# Mutating a nanobody against a cassava lipid transfer family protein

The target is a bifunctional inhibitor/plant lipid transfer protein/seed storage helical domain-containing protein from cassava (Manihot esculenta).

Target sequence: MKMMSLWGLGLALLVVTANQVHASVCPEVISALSPCHDFLVGSDQSPTSSCCVSAQNLNSGATDQPKRTHLCECFQQLIYILGIKVDKAKQLPTLCSIHNAVPVDPNVDCTK

Starting nanobody: QVQLQESGGGLVQAGSSLRLACAATGSIDNIYLMGWYRQAPGKQRGMVAIIKGSGKTFYADSVKGRFTISRDNAKNTVYLQMNSLKPEDTATYYCHALLYYEYGGVETWIAYWGQGTQVTVSS

Computed backbone of the complex, before any changes:
Amino acid sequence: MKMMSLWGLGLALLVVTANQVHASVCPEVISALSPCHDFLVGSDQSPTSSCCVSAQNLNSGATDQPKRTHLCECFQQLIYILGIKVDKAKQLPTLCSIHNAVPVDPNVDCTK
Amino acid sequence: QVQLQESGGGLVQAGSSLRLACAATGSIDNIYLMGWYRQAPGKQRGMVAIIKGSGKTFYADSVKGRFTISRDNAKNTVYLQMNSLKPEDTATYYCHALLYYEYGGVETWIAYWGQGTQVTVSS
């Protein structure tokens, strides 16, 4: 008996497990952004008042540079996970009158 | 664990249609949304279409009116009907699922991606 049958079974198992799995990312930030999600992925011209309250609370909680860096990095990952339209994300601070907003740009250096 | 199995990609001429399917299996009771993303060479991966657990659908502006996402809840399968295909639709298309569950007061969000299926639209 060739050892190739054992290797064949191993190859079949690898094919079955080829799907990718990603761990959760910033669960509190995802939950806080949920009132904004339809605006961020959709065609609405303005966010809801509940979205703006949540966005302001999220931004005001980032009181120092490490927290601002963390929130910025969360936003970059969540753009992909939540399907966020970058143009909508960039408009949200202005539409909600949020001052000193943490950047929501996939190309920004979050450590600035 | 959730597994995402994509099918339906291929090479077609401009103006043609394709239908992608993504079947979700495993621990699927907590799917918050499913959708399709795509990545062309030299570009970032971007949302094409998503469907939330409520049934509400959202589309990238570039595909709105041409692509339709739908879900068969009995099969936990999401479809992307792609009509009037253009060469700029050429990309690897990835199935995506986002799960949410609350366990012992702790909220958990887990994202899953498929392996990708190639769609190539020739002029």

The site includes an extended stretch around target Q20–S24, a helical face from P27 to V41, a loop carrying D44, and the Y80–K85 patch. Below, residues belong to the nanobody unless labelled as the target's, and numbering is sequential along each chain. All structures and outcomes are computed rather than measured, with binding judged from modelled complexes.

## Step 1: K56→R / F58→R / L98→F / A111→V

This set is predicted to diminish binding sharply. No reliable pose emerges, so the cause is unclear, though arginine may be a poor substitute for F58's ring against target V41 and G42.

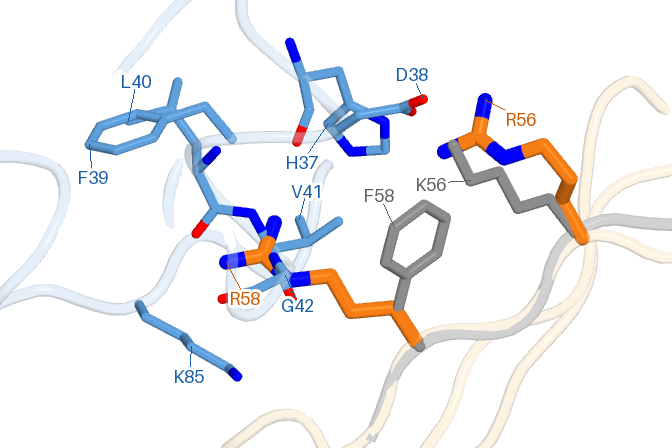
F58→R and K56→R, overlaid on the earlier pose near target D38 and V41, with old side chains gray, new ones orange and target residues blue. The close-ups each come from a single predicted structure, whose polar contacts are dashed; a bond that most other predictions lack is treated as absent in the text.

## Step 2: Y32→W / F58→I / Y59→K / A111→L

The modelled interface deteriorates badly. W32 rests against target S34 and H37, but the nanobody shifts, I58 reaches only target V41, and positions 59 and 111 lose their backbone hydrogen bonds. The start remains the running best.

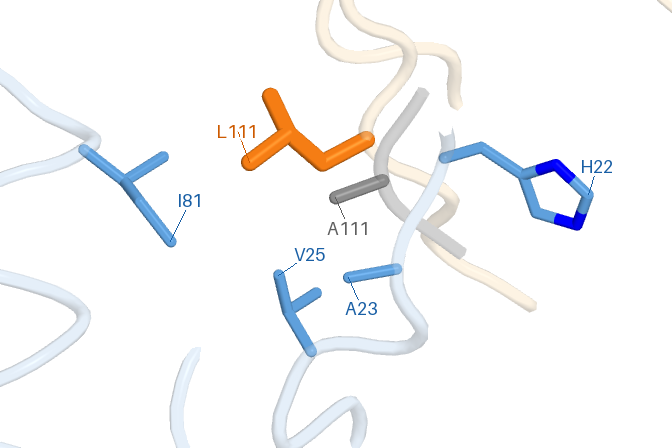
A111→L beside target H22 and I81.

## Step 3: L33→F / K56→R / E107→S

These mutations are predicted to boost binding, giving a new running best. L33 only grazes target H37, whereas F33 in CDR1 packs against target H37 and L82. In CDR2, R56 keeps the salt bridge to target D38 and adds one to D44, plausibly because its broad guanidinium group can span both acids. S107 gives up a hydrogen bond to target S31.

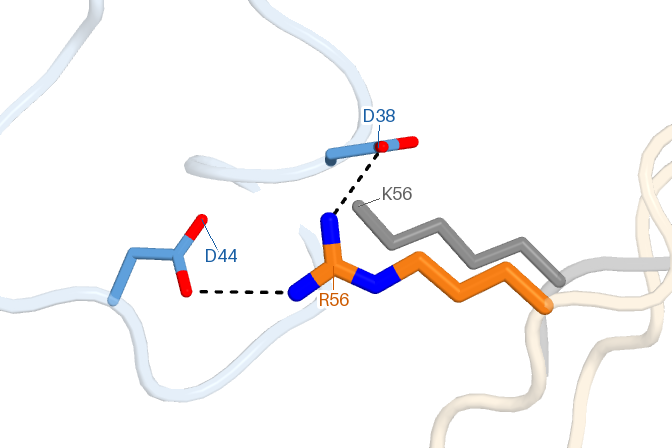
K56→R with target D38 and D44.

## Step 4: Y59→S / S107→G / W109→F / Y112→N

The variant ranks far lower than the running best. F109 keeps the backbone pairing with target S24 and packing on I30, but loses target P27 and S31. Its smaller ring lacks tryptophan's NH donor, which probably contributes. N112 trades target V21 for Q20.

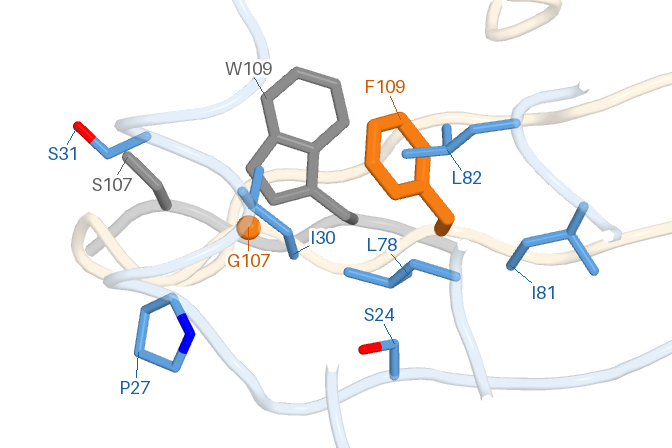
W109→F and S107→G near target P27, I30 and S31.

## Step 5: Y32→S / I50→S / W109→V

Shrinking these side chains is expected to hurt severely, and the complex cannot be modelled with confidence. Removing the bulk that covers target V41 (I50) and target P27 and I30 (W109) is a likely cause.

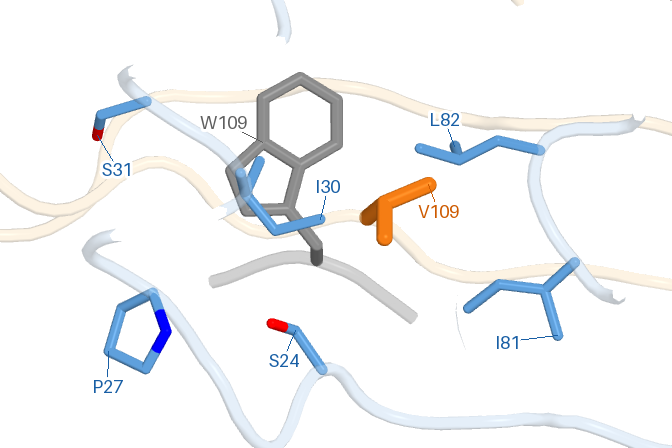
W109→V near target P27, I30 and S31.

## Step 6: Y32→F / F58→H / V106→S / A111→V

The modelled interface improves, and all four mutations are carried forward. F32 settles against target S34 and H37, which tyrosine only brushes. H58 preserves the ring's packing on target D38, V41 and G42 while adding a hydrogen bond to D38. V111 keeps its backbone bond to target H22 and now packs against H22 and S24. S106 makes no lasting contact. The gain cannot be assigned to any one mutation.

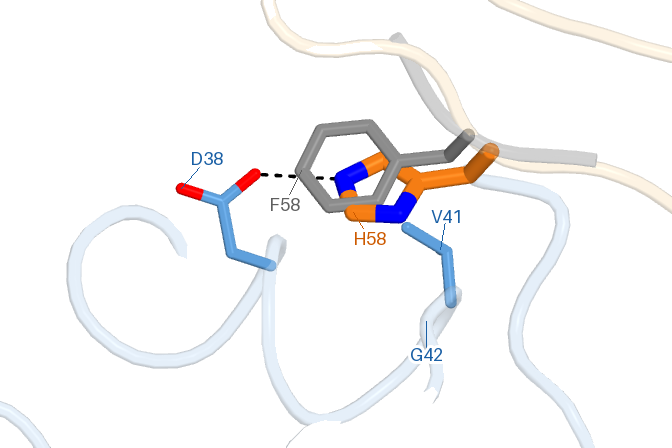
F58→H with target D38, V41 and G42.

## Step 7: Y59→L / H96→W / Y112→F

This combination is predicted to be very damaging. W96 replaces a hydrogen bond to the target I81 backbone with packing, and Y37 loses its bond to target G83, perhaps through crowding. L59 lets go of target K85, while F112 moves from target V21 to H22.

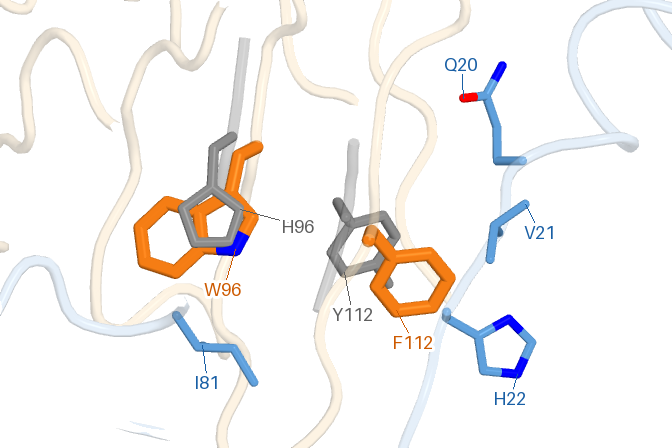
Y112→F and H96→W near target V21, H22 and I81.

## Step 8: F32→Y / F33→L / H58→F / V111→A

Restoring these starting residues is predicted to diminish binding greatly. Both CDR1 positions fall back to glancing contacts, F58 cannot hydrogen-bond to target D38, and A111 pairs with target V21 instead of H22. That supports the replaced residues as a group.

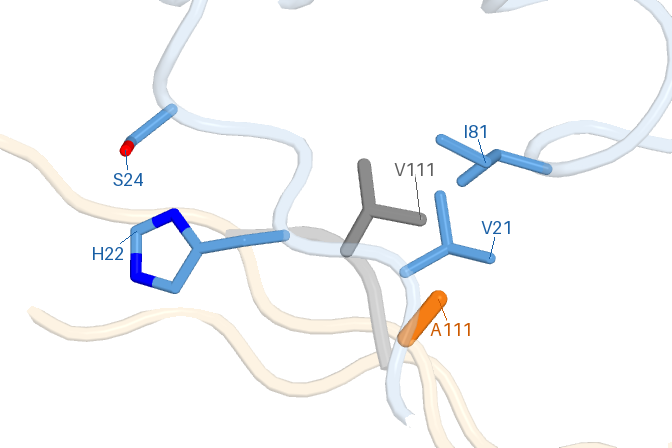
V111→A beside target V21, H22 and I81.

## Step 9: F33→W / L98→Y / S107→Q / Y112→W

Enlarging all four side chains is expected to hurt badly, and yields no dependable pose. F33 and L98 both lie near target L82, so overfilling that spot is one possibility.

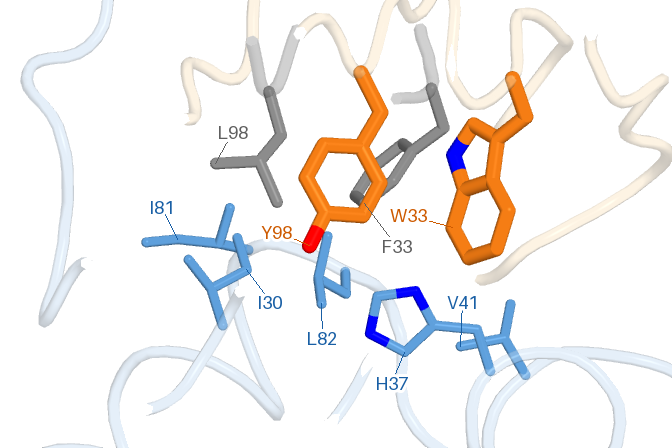
F33→W and L98→Y near target H37 and L82.

## Step 10: G53→S / Y101→E

The pair ranks lower. Neither position touches the target steadily, before or after, so direct contacts offer no explanation. Elsewhere, Q44 loses target Y80 as W113 gains it, and W109 stops packing against target S31.

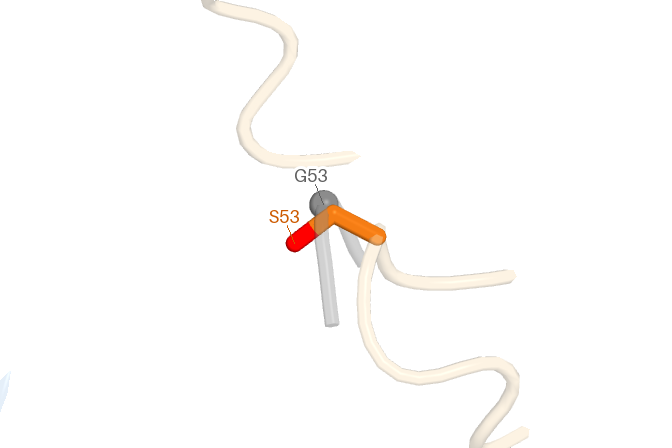
G53→S, with no target residue close enough to draw.

## Step 11: K52→Y / Y59→F / I110→Y

Here the modelled interface deteriorates markedly. Y52 hydrogen-bonds to target H37 and the D38 backbone, but being neutral it forfeits lysine's salt bridge to D38. F59 loses target K85 and Y110 loses target A23, so charge may be only part of the cost.

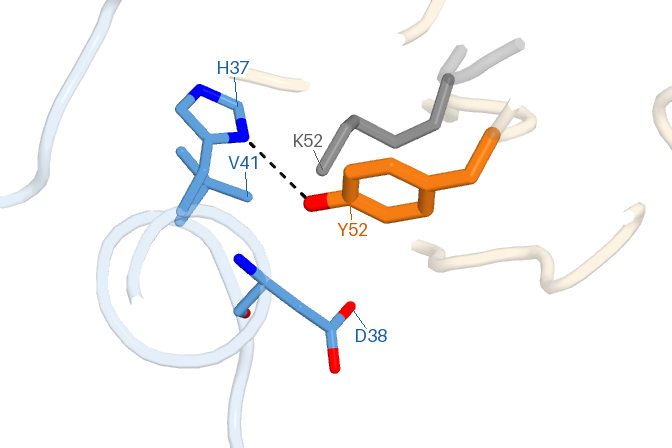
K52→Y with target H37, D38 and V41.

## Step 12: F33→Y / W109→M / I110→V / V111→Q

These mutations are predicted to be highly damaging. The pose moves, and CDR3 loses its backbone pairing with target H22 and S24. Of tryptophan's partners, M109 retains only target I30. Y33 exchanges packing on target L82 for a hydrogen bond to the I81 backbone.

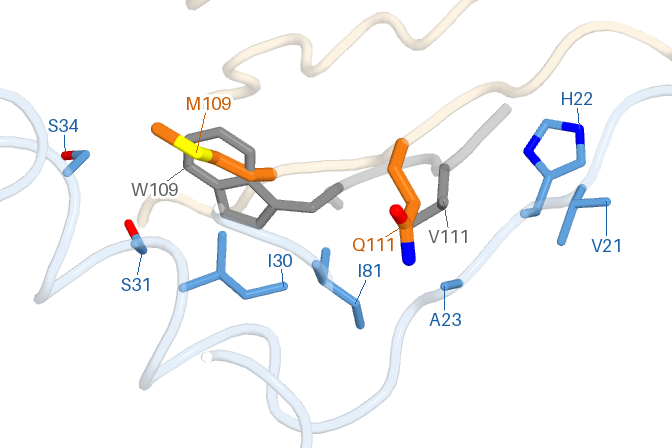
W109→M and V111→Q near target H22, I30 and I81.

## Step 13: F33→E / R56→N / H58→R / V111→D

This design ranks far lower, with no trustworthy pose to inspect. Plausible liabilities are acids at two hydrophobic packing positions and the loss of R56's charge beside target D38 and D44.

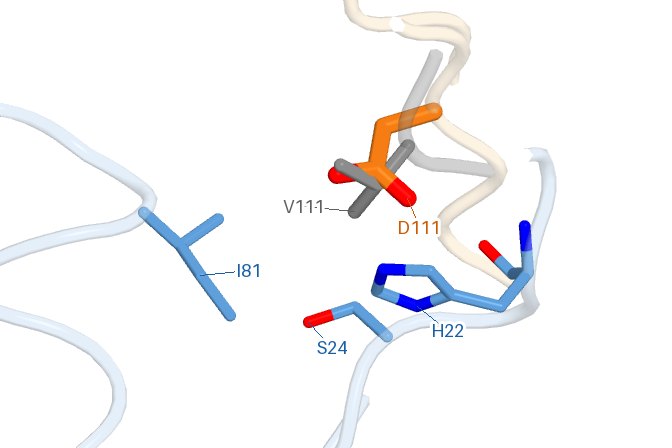
V111→D, overlaid on the earlier pose near target H22, S24 and I81.

## Step 14: R56→F / Y100→P / W109→G / I110→W

Predicted binding diminishes steeply, and the nanobody's placement is uncertain. F56 cannot form salt bridges, G109 has no side chain to cover target P27 and I30, and proline may distort CDR3.

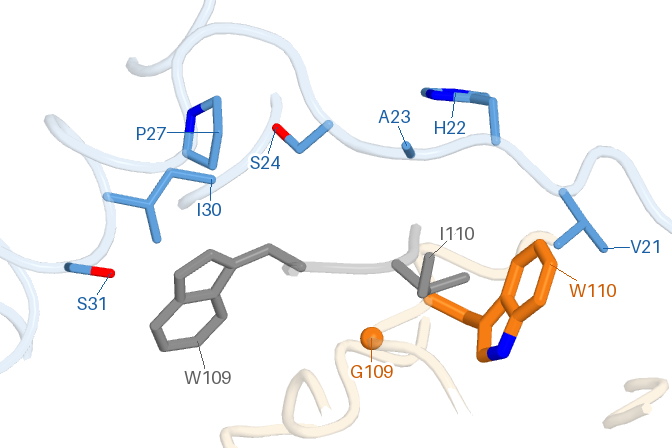
W109→G and I110→W, overlaid on the earlier pose near target A23, P27 and I30.

## Step 15: F32→Y / R56→K / I110→L / V111→L

These conservative swaps are expected to hurt. K56 merely grazes target D38, losing both salt bridges, and L110 loosens from target A23. Y32 adds a hydrogen bond to the target S34 backbone and L111 stays paired with target H22, but that apparently does not compensate.

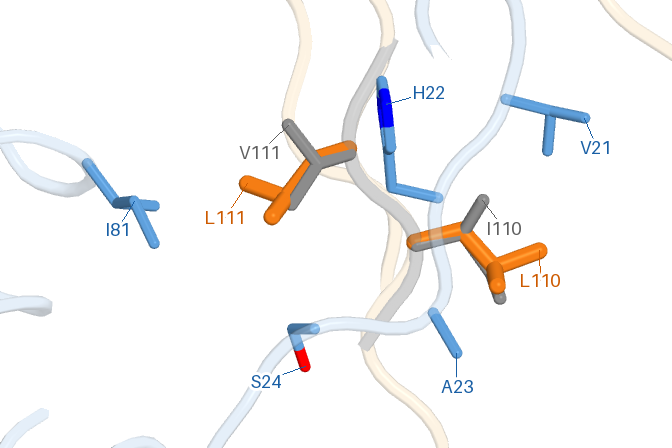
V111→L and I110→L beside target H22, A23 and S24.

## Step 16: F33→H / K52→R / S107→T

The result ranks much lower. H33 keeps its packing and adds a hydrogen bond to target H37, while R52 retains the salt bridge to target D38 but loses H37. T107 stays peripheral, and CDR3 sheds packing on target A23 and S24. These modest changes only partly explain the drop.

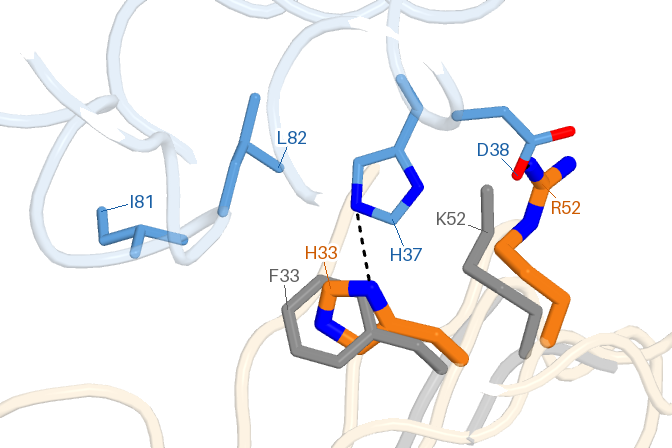
F33→H and K52→R near target H37, D38 and L82.

## Step 17: F33→S / Y59→D / V111→P

The trio is predicted to be severely damaging, and no convincing complex forms in the model. Proline lacks a backbone NH and could disrupt pairing with target H22, while serine removes the ring facing target H37 and L82.

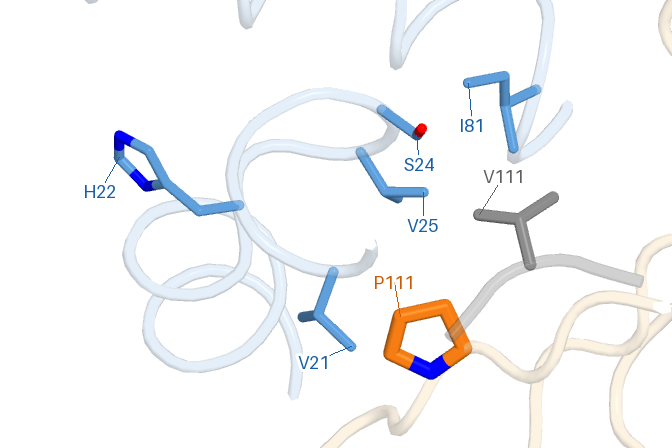
V111→P near target H22, S24 and I81.

## Step 18: F33→E / R56→Y / H58→Y / Y100→H

This set is expected to hurt greatly and leaves the pose unresolved. Adding an acid while removing arginine probably suits the surface around target D38 and D44 poorly.

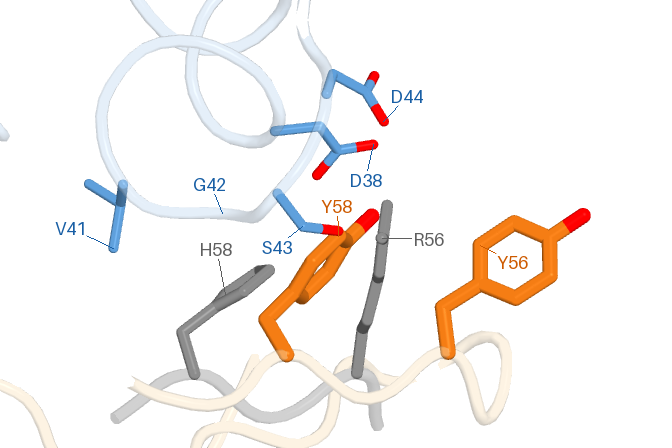
H58→Y and R56→Y near target D38, V41 and D44.

## Step 19: L99→A / Y101→E

These mutations are predicted to be advantageous, and both are kept. Neither position contacts the target steadily, so the effect may come through CDR3's shape. W109 gains a hydrogen bond to the target P27 backbone, while some framework contacts fade. Y101→E also appears in the lower-ranking step 10, so it cannot be credited alone.

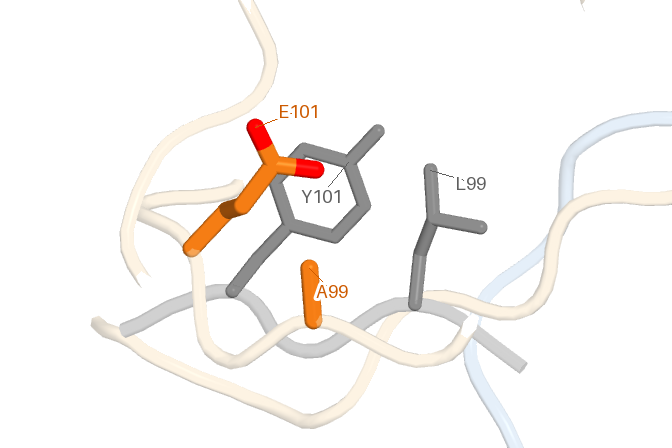
L99→A and Y101→E, with no target residue close enough to draw.

## What this target wants from a binder

The overall best design combines steps 3, 6 and 19. It ranks far higher than the start, with a confidently predicted interface.

Final nanobody: QVQLQESGGGLVQAGSSLRLACAATGSIDNIFFMGWYRQAPGKQRGMVAIIKGSGRTHYADSVKGRFTISRDNAKNTVYLQMNSLKPEDTATYYCHALAYEEYGGSSTWIVYWGQGTQVTVSS

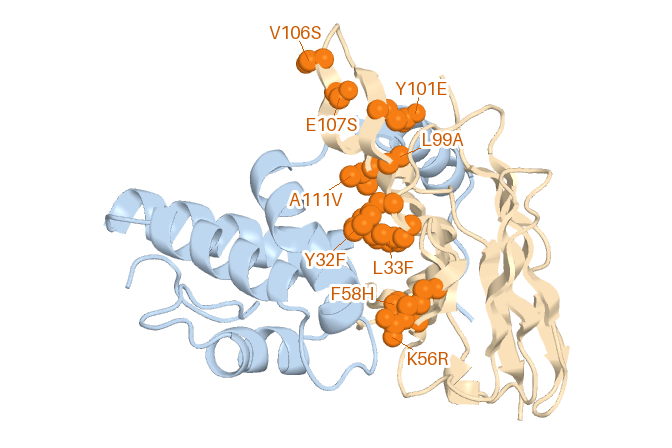
The final complex, with the target pale blue, the nanobody pale orange and side chains that differ from the start as orange spheres.

Around target D38 and D44, the predictions favor positive charge and hydrogen bonding from CDR2: K52, R56 and H58. Lysine and arginine do not look interchangeable, since K52 also engages target H37 and R56 reaches both acids. In CDR1, they favor phenylalanines at 32 and 33 against target S34, H37 and L82.

In CDR3, they favor backbone pairing with target H22 and S24, supported by compact V111 and hydrophobic I110, with W109 covering target P27 and I30 and hydrogen-bonding to S31. Y37 and H96 supply hydrogen bonds to the backbone around target I81, while D61 and the Y59 backbone hold target K85.

The predictions argue against shrinking W109, neutralizing 52 or 56, replacing Y59, putting acids at 33 or 111, or placing proline at 111. Since every step combines mutations, these preferences remain inferences about individual positions.